Target: pentapeptide repeat-containing protein from Hyphomicrobiales.

Target sequence: MSRHPKSEKILSRYAAGERNFRGLELDDGACDFSHADLRGAVFAGSFIVASFVSANLEGADFSDCKVKTCDFSGARLASATFLGSAIDAAVFNGADLTGAIFEKAGAFGYIFGKGESPSH

Starting nanobody, numbered sequentially along the chain: EVQLVESGGGVVQPGRSLRLSCAASGFTSDRYLYHWVRQAPGKGLEWIGWIRIDGGTMYNPSLKSLVTISRDDSTNTLYLQMNSLRAEDTAIYYCARGDRWSSGLDFDYWGKGTLVTVSS

Predicted structure:
Amino acid sequence: MSRHPKSEKILSRYAAGERNFRGLELDDGACDFSHADLRGAVFAGSFIVASFVSANLEGADFSDCKVKTCDFSGARLASATFLGSAIDAAVFNGADLTGAIFEKAGAFGYIFGKGESPSH
Amino acid sequence: EVQLVESGGGVVQPGRSLRLSCAASGFTSDRYLYHWVRQAPGKGLEWIGWIRIDGGTMYNPSLKSLVTISRDDSTNTLYLQMNSLRAEDTAIYYCARGDRWSSGLDFDYWGKGTLVTVSS
Repeated sequence: MSRHPKSEKILSRYAAGERNFRGLELDDGACDFSHADLRGAVFAGSFIVASFVSANLEGADFSDCKVKTCDFSGARLASATFLGSAIDAAVFNGADLTGAIFEKAGAFGYIFGKGESPSH
Repeated sequence: EVQLVESGGGVVQPGRSLRLSCAASGFTSDRYLYHWVRQAPGKGLEWIGWIRIDGGTMYNPSLKSLVTISRDDSTNTLYLQMNSLRAEDTAIYYCARGDRWSSGLDFDYWGKGTLVTVSS
């Protein structure tokens, strides 16, 4: 298993009990969080280009994030929030979006309303 | 060189279905999204959704129940299936290609559009 060093550092911090990852800049596309346990992680205000394929992101906070190229395929995003986030080209195929919040998220000029979610 | 040519428009009665096609050339990369966009008379552009070369999609949530975007890899053709058409679906329908990092509707290649008129 070979992950980018930034990914490994974040996962180590999470395993040590840290949940506050606000304001990250993971913008080079090298980060891989596929299959990771990141339940309840707070990424609010971050710029992220990464894979979250099949990650456990239950209750995670992506509010005000730029995640518009992230891959969330198959991720568990129940009760996660993307309030005010940019999700334009993000992929949610097969994701669990039960109770997830996308209010004020944006995609290609469309602003998501209360109760709306991307195709999954 | 990329060319996008829409077809399949015409006059259709309310409640009927219609499938639009977009013949595409010159694309083989997953860094691009292929969009359907429409413009009703007197209105601005309204984003319908995108599809990736790998089949991933995202839809404008207000239109999700009415439309399906698909792609035939063998013919490099994009489709927009529209069901239960209403008079308000009268518009020029465009296919377009944009970089997956773009925002808004400023795409780098547009078709000429195909007119759909929903009228009894």

Every structure and effect described here comes from computational prediction, not from measurement.

Round 1 makes the edit Gly104Tyr in the binder's CDR3, and predicted affinity decreases sharply. Glycine only grazes target Phe108, and tyrosine does little more against Phe108 and Gly109. Binder Arg100 gains contact with target Thr69, but binder Leu105 comes off Phe108, which may be the greater cost. Gly104 stays.

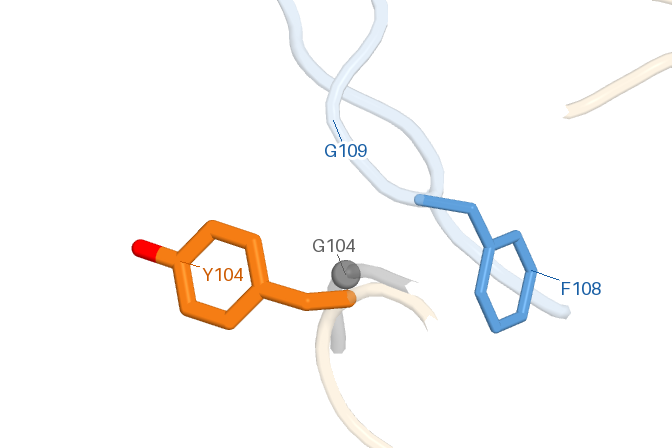
Gly104Tyr beside target Phe108 and Gly109, with the old side chain in gray, the new one in orange and target residues in blue. Throughout, dashed lines are the polar contacts of just the one model drawn; some don't hold up in repeat predictions, and the text doesn't count them.

Round 2 tries Met58Trp in CDR2, with a large decrease in predicted affinity. Methionine lies against target Ile87, Phe92 and Pro118, whereas the tryptophan variant cannot be placed reliably on the target. A flexible chain probably fits this hydrophobic patch better than a rigid double ring. The edit is dropped.

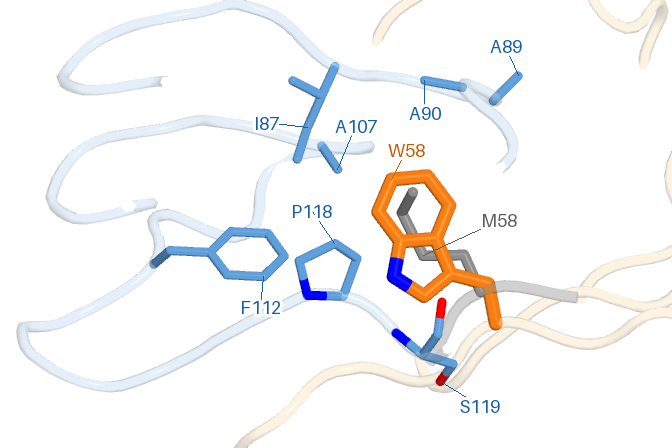
Met58Trp among target residues including Ile87, Ala90 and Pro118.

Round 3 tests Gly104Phe in CDR3, and predicted affinity is essentially unchanged, so glycine remains. The ring skims target Asp88, Phe108 and Gly109. As with tyrosine, binder Arg100 reaches target Thr69, but here binder Leu105 keeps its contact. Ring size alone therefore seems not to explain the tyrosine result.

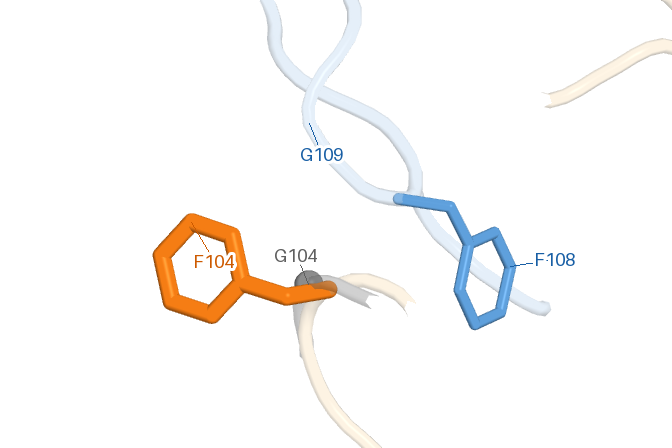
Gly104Phe beside target Phe108 and Gly109.

Round 4 introduces Leu105Trp in CDR3. Predicted affinity decreases steeply. Like leucine, tryptophan rests on target Phe108, and it adds a hydrogen bond to that residue's backbone, while binder Tyr59 gains one to target Pro118. However, binder Leu33 loses Phe108, and binder Trp101 and Ser103 lose their hydrogen bonds to target Lys68. Accommodating the larger ring appears to cost more than it returns, and Leu105 stays.

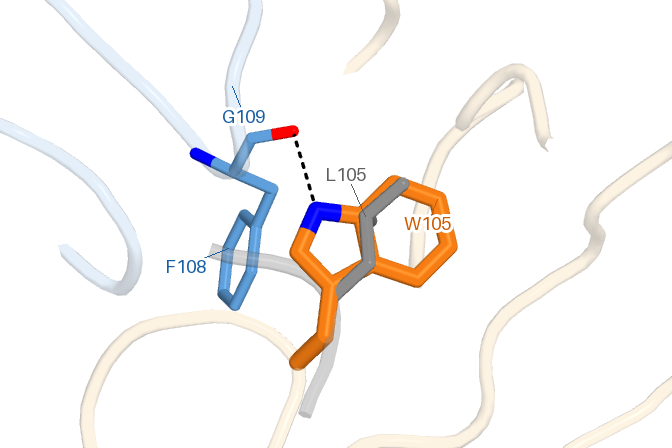
Leu105Trp with target Phe108 and Gly109.

In round 5, Tyr59Phe in CDR2 leaves predicted affinity about level. Tyrosine touches target Ser119 and hydrogen-bonds to it through the binder backbone. Phenylalanine lacks that bond but touches both Ser119 and target His120. The hydroxyl seems dispensable, though the edit is not kept.

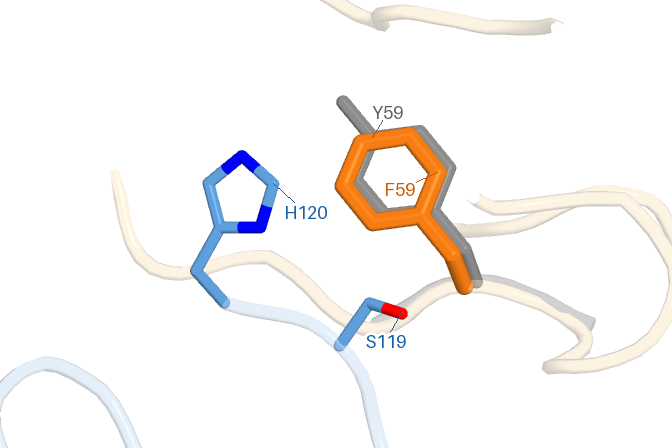
Tyr59Phe with target Ser119 and His120.

Round 6 pairs Trp50Leu with Met58Val in CDR2, and predicted affinity decreases greatly. Trp50 normally hydrogen-bonds to the backbone of target Asp88 and covers Ala89, Ala90 and Phe108, while Met58 occupies its hydrophobic patch. With both shortened, no dependable binding arrangement emerges. The loss cannot be divided between the edits, and both are discarded.

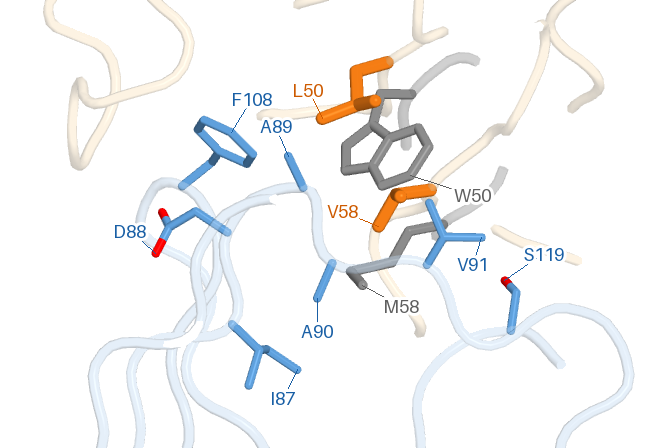
Trp50Leu and Met58Val near target residues including Ile87, Asp88, Ala90 and Phe108.

Round 7 makes the CDR2 edit Arg52Asn, and predicted affinity increases. Arginine leans on target Val91, which the shorter asparagine hardly reaches, so the contacts do not explain the gain. Removing a long, charged chain from beside a hydrophobic residue may help. This becomes the best design so far.

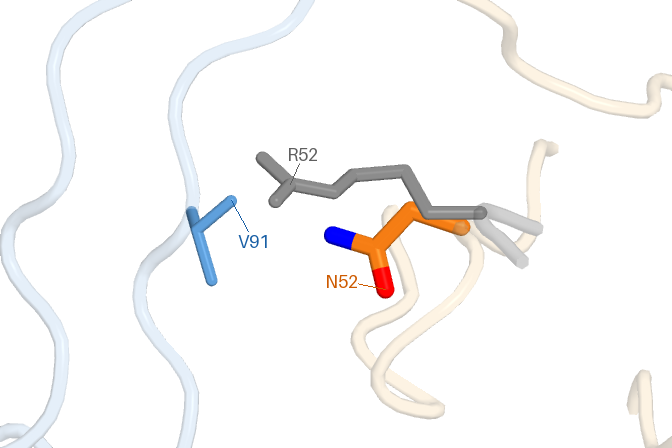
Arg52Asn beside target Val91.

Round 8 combines Leu33Ile in CDR1 with Arg100Gln in CDR3. The result is a large decrease in predicted affinity. Glutamine preserves arginine's contact with target Thr69, but where leucine meets target Ala89 and Phe108, isoleucine only brushes Ala89. That suggests a poorer fit at position 33, although the pair does not isolate it. Neither edit is kept.

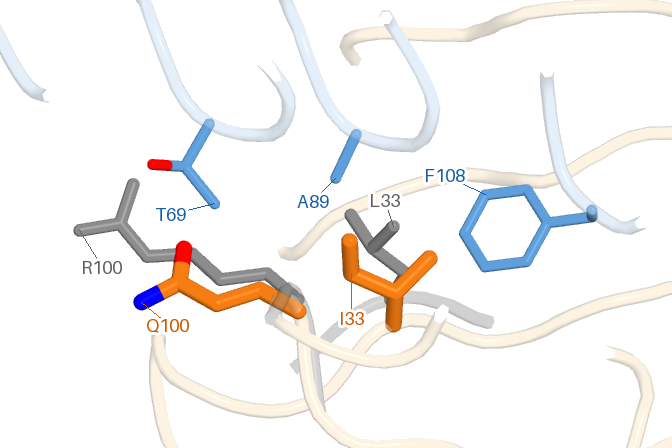
Leu33Ile and Arg100Gln with target Thr69, Ala89 and Phe108.

With Trp50Lys in CDR2, round 9 sees predicted affinity decrease sharply. The variant has no trustworthy placement, so its contacts are unknown. A charged, flexible lysine is presumably a poor substitute for a ring that both bonds to target Asp88 and spreads over Ala89, Ala90, Val91 and Phe108. Trp50 remains.

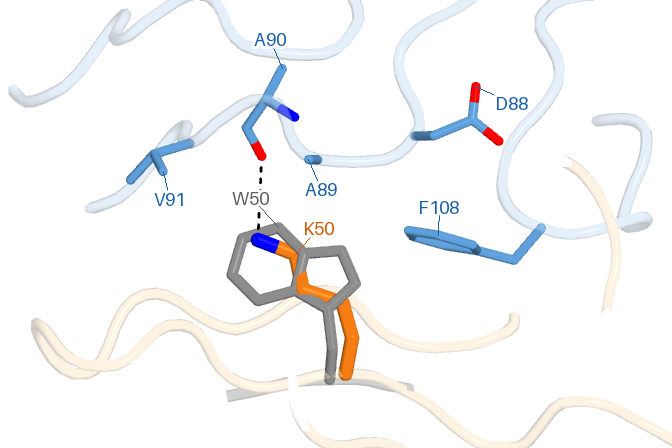
Trp50Lys with target Asp88, Ala89, Ala90, Val91 and Phe108.

Round 10 tries Gly56Ala in CDR2, giving an increase in predicted affinity. Glycine scarcely meets target Asn93, while alanine sits against it, and binder Trp101 also picks up target Phe47. The added methyl may fill a small gap or steady the loop. The best design so far now carries Asn52 and Ala56.

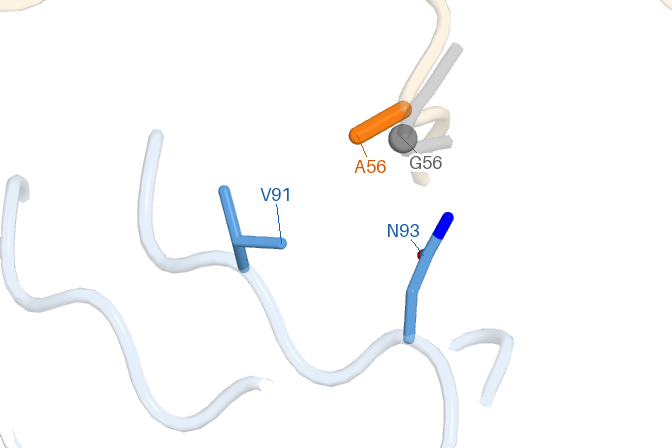
Gly56Ala beside target Val91 and Asn93.

Round 11 joins Thr57Glu in CDR2 to Leu105Ile in CDR3, and predicted affinity decreases. Glutamate, like threonine, grazes target Asn93, and it also brushes Ser119. Isoleucine retains leucine's contact with target Phe108. These similar contacts leave open whether the new charge or the altered branching is responsible. Both edits are set aside.

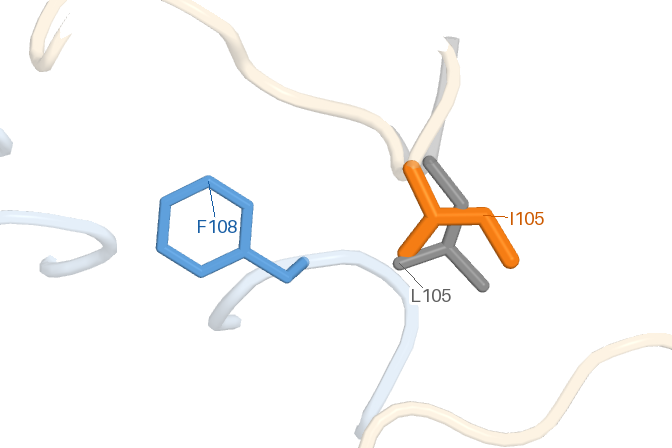
Leu105Ile against target Phe108.

Round 12 tests Met58Tyr in CDR2. Predicted affinity decreases steeply, and methionine stays. As with tryptophan, the modelled complex is too uncertain to read. The space bounded by target Ile87, Phe92 and Pro118 seems ill-suited to a bulky aromatic ring.

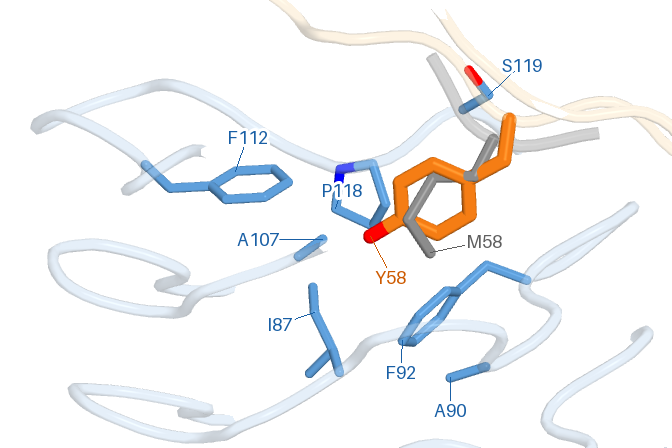
Met58Tyr among target residues including Ile87, Phe92 and Pro118.

In round 13, the edit is Thr57Gln in CDR2, and predicted affinity holds roughly steady. Either side chain only skims target Asn93. Elsewhere, binder Lys64 gains packing and a hydrogen bond with target His120, while binder Trp101 loses target Phe47, changes that may offset each other. Thr57 is retained.

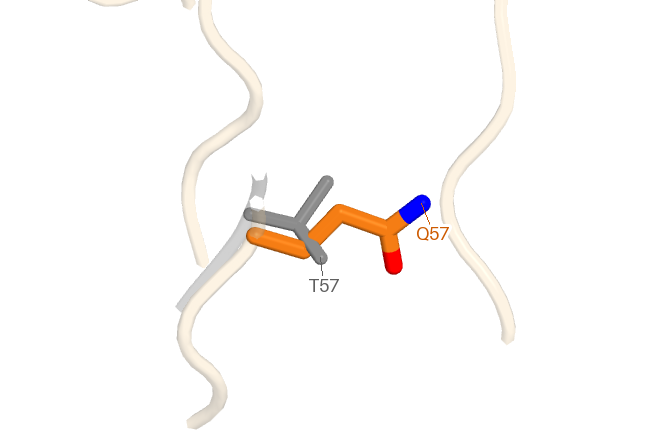
Thr57Gln, with no target residue near enough to be drawn.

Round 14 brings Arg100Val and Ser102Thr into CDR3, and predicted affinity increases. Valine keeps arginine's contact with target Thr69 and adds Ala89, which plausibly suits a compact nonpolar side chain. Threonine, like serine, only brushes target Lys68, Asp88 and Phe108. Binder Trp101 trades its backbone hydrogen bond to Lys68 for packing against it. Neither edit is tested alone, so the gain belongs to the pair, and both enter the best design so far.

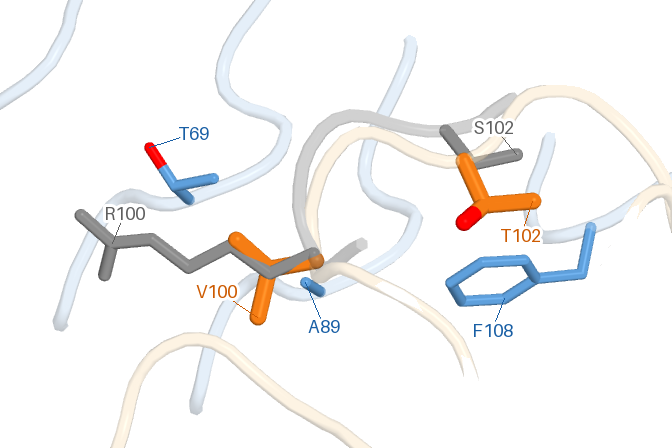
Arg100Val and Ser102Thr with target Thr69, Ala89 and Phe108.

Round 15 combines His35Leu in CDR1 with Tyr59Ile in CDR2, for a large decrease in predicted affinity. Leucine still touches target Phe108, as histidine does, but the binder sits differently. Tyr59 by now forms a backbone-to-backbone hydrogen bond with target Pro118 and rests on His120, whereas isoleucine makes no consistent contact. Either edit could cause the shift, and both are dropped.

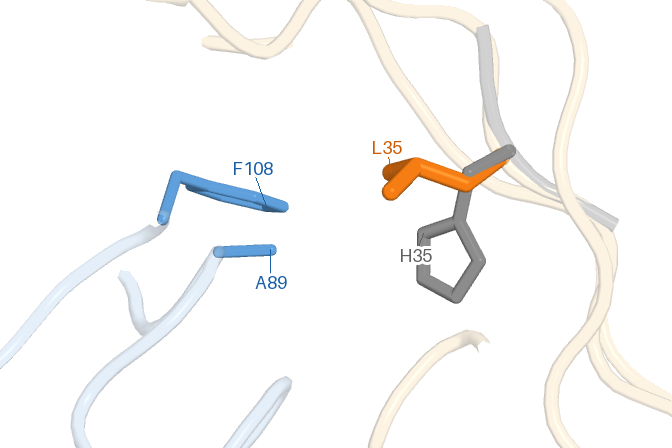
His35Leu near target Ala89 and Phe108, with the old binder superimposed on the new pose.

Round 16 tries Met58Ile in CDR2, and predicted affinity decreases greatly. Isoleucine keeps target Pro118 but loses Ile87 and Phe92. Hydrophobicity alone appears insufficient, since this branched chain lacks methionine's reach. Met58 stays.

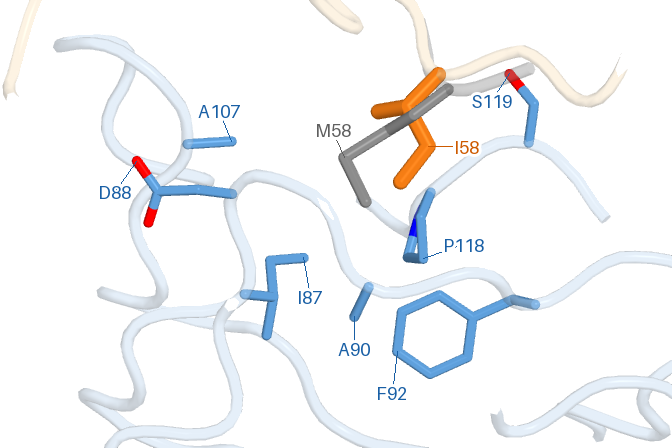
Met58Ile among target residues including Ile87, Phe92 and Pro118.

Round 17 makes the CDR2 edits Trp50Val and Thr57Leu. Predicted affinity decreases sharply. Valine retains target Phe108 but gives up Ala89, Ala90 and the hydrogen bond to Asp88, while Leu57 only grazes target Asn93 and His120. Binder Leu33 and Leu105 also lose Phe108, and binder Val100 loses Ala89. New contacts from binder Ala56 to target Val91 and binder Ser103 to target Lys68 do not compensate. Trp50 may support the surrounding packing, though its role is not isolated here. The pair is discarded.

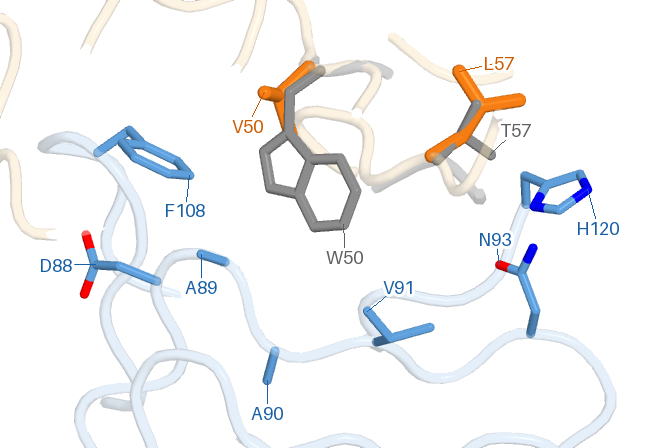
Trp50Val and Thr57Leu near target residues including Asp88, Ala89, Asn93 and Phe108.

In round 18, Met58Val in CDR2 produces a large decrease in predicted affinity on its own. Valine loses target Ile87 and Phe92 and hardly reaches Ala90, Pro118 or Ser119. Binder Tyr59 gains a backbone hydrogen bond to Ser119, apparently too little to replace the lost packing. Methionine is retained.

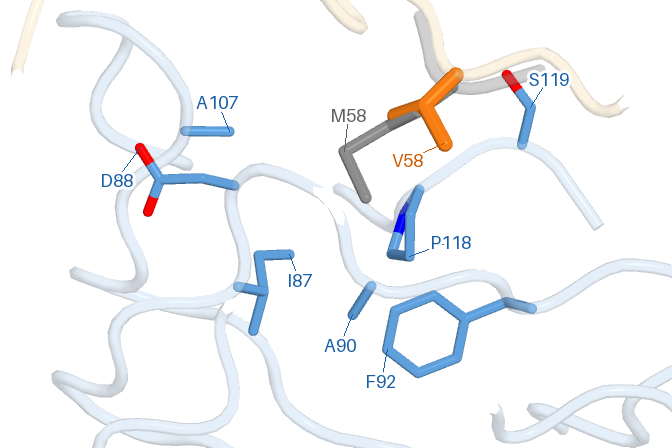
Met58Val among target residues including Ile87, Ala90, Phe92 and Pro118.

Round 19 tests Thr102Phe in CDR3, and predicted affinity decreases. Phenylalanine still only skims target Asp88 and Phe108, and it loses threonine's light touch on target Lys68. Binder Trp101 also comes away from Lys68, suggesting that the ring disturbs the loop. Thr102 stays.

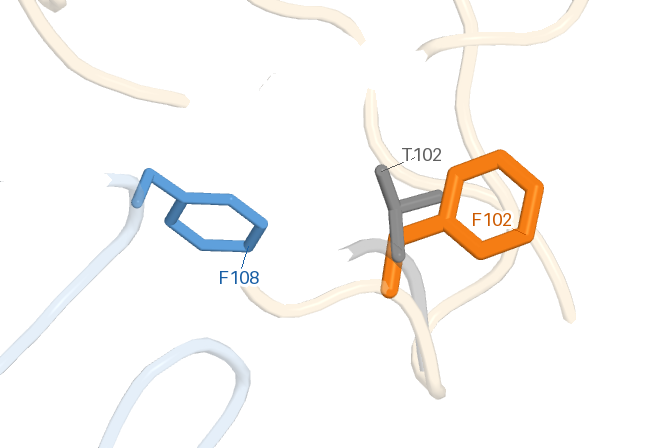
Thr102Phe beside target Phe108.

The best design overall is that of round 14, carrying Arg52Asn, Gly56Ala, Arg100Val and Ser102Thr. Its predicted affinity is far above that of the start, and its interface is modelled with confidence.

Final sequence: EVQLVESGGGVVQPGRSLRLSCAASGFTSDRYLYHWVRQAPGKGLEWIGWINIDGATMYNPSLKSLVTISRDDSTNTLYLQMNSLRAEDTAIYYCARGDVWTSGLDFDYWGKGTLVTVSS

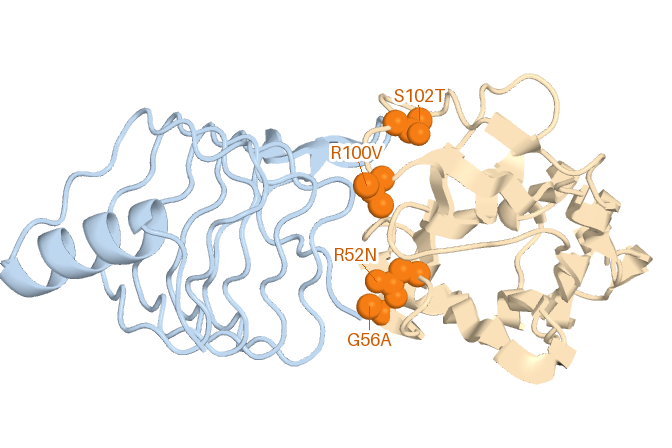
The whole final complex, with the target in pale blue, the binder in pale orange and side chains that differ from the start as orange spheres.

The predictions favor a binder that surrounds target Phe108 with aromatic and nonpolar side chains, here Leu33, His35, Trp47, Trp50, Leu105 and Phe107. Position 50 is best served by tryptophan, which combines broad packing with a hydrogen bond to the backbone of target Asp88. Position 58 favors methionine, whose slender chain reaches target Ile87, Phe92 and Pro118. The binder's framework residues Trp47, Asn60, Pro61 and Ser62 cover target Tyr110, and its Trp101 meets target Phe47, Val49, Lys68 and Thr69, though no edit tests these positions. Binder Tyr59, Lys64 and Val67 hold the target's C-terminal stretch through hydrogen bonds involving the backbone.

Around this core, the predictions favor compact, uncharged binder residues: Asn52, Ala56, and Val100 together with Thr102. They disfavor aromatic or beta-branched residues at 58, lysine at 50, phenylalanine at 102, tyrosine at 104 and tryptophan at 105. Paired edits that shrink Trp50 or replace Leu33 or His35 also fare poorly, so the packing around target Phe108 is best left intact.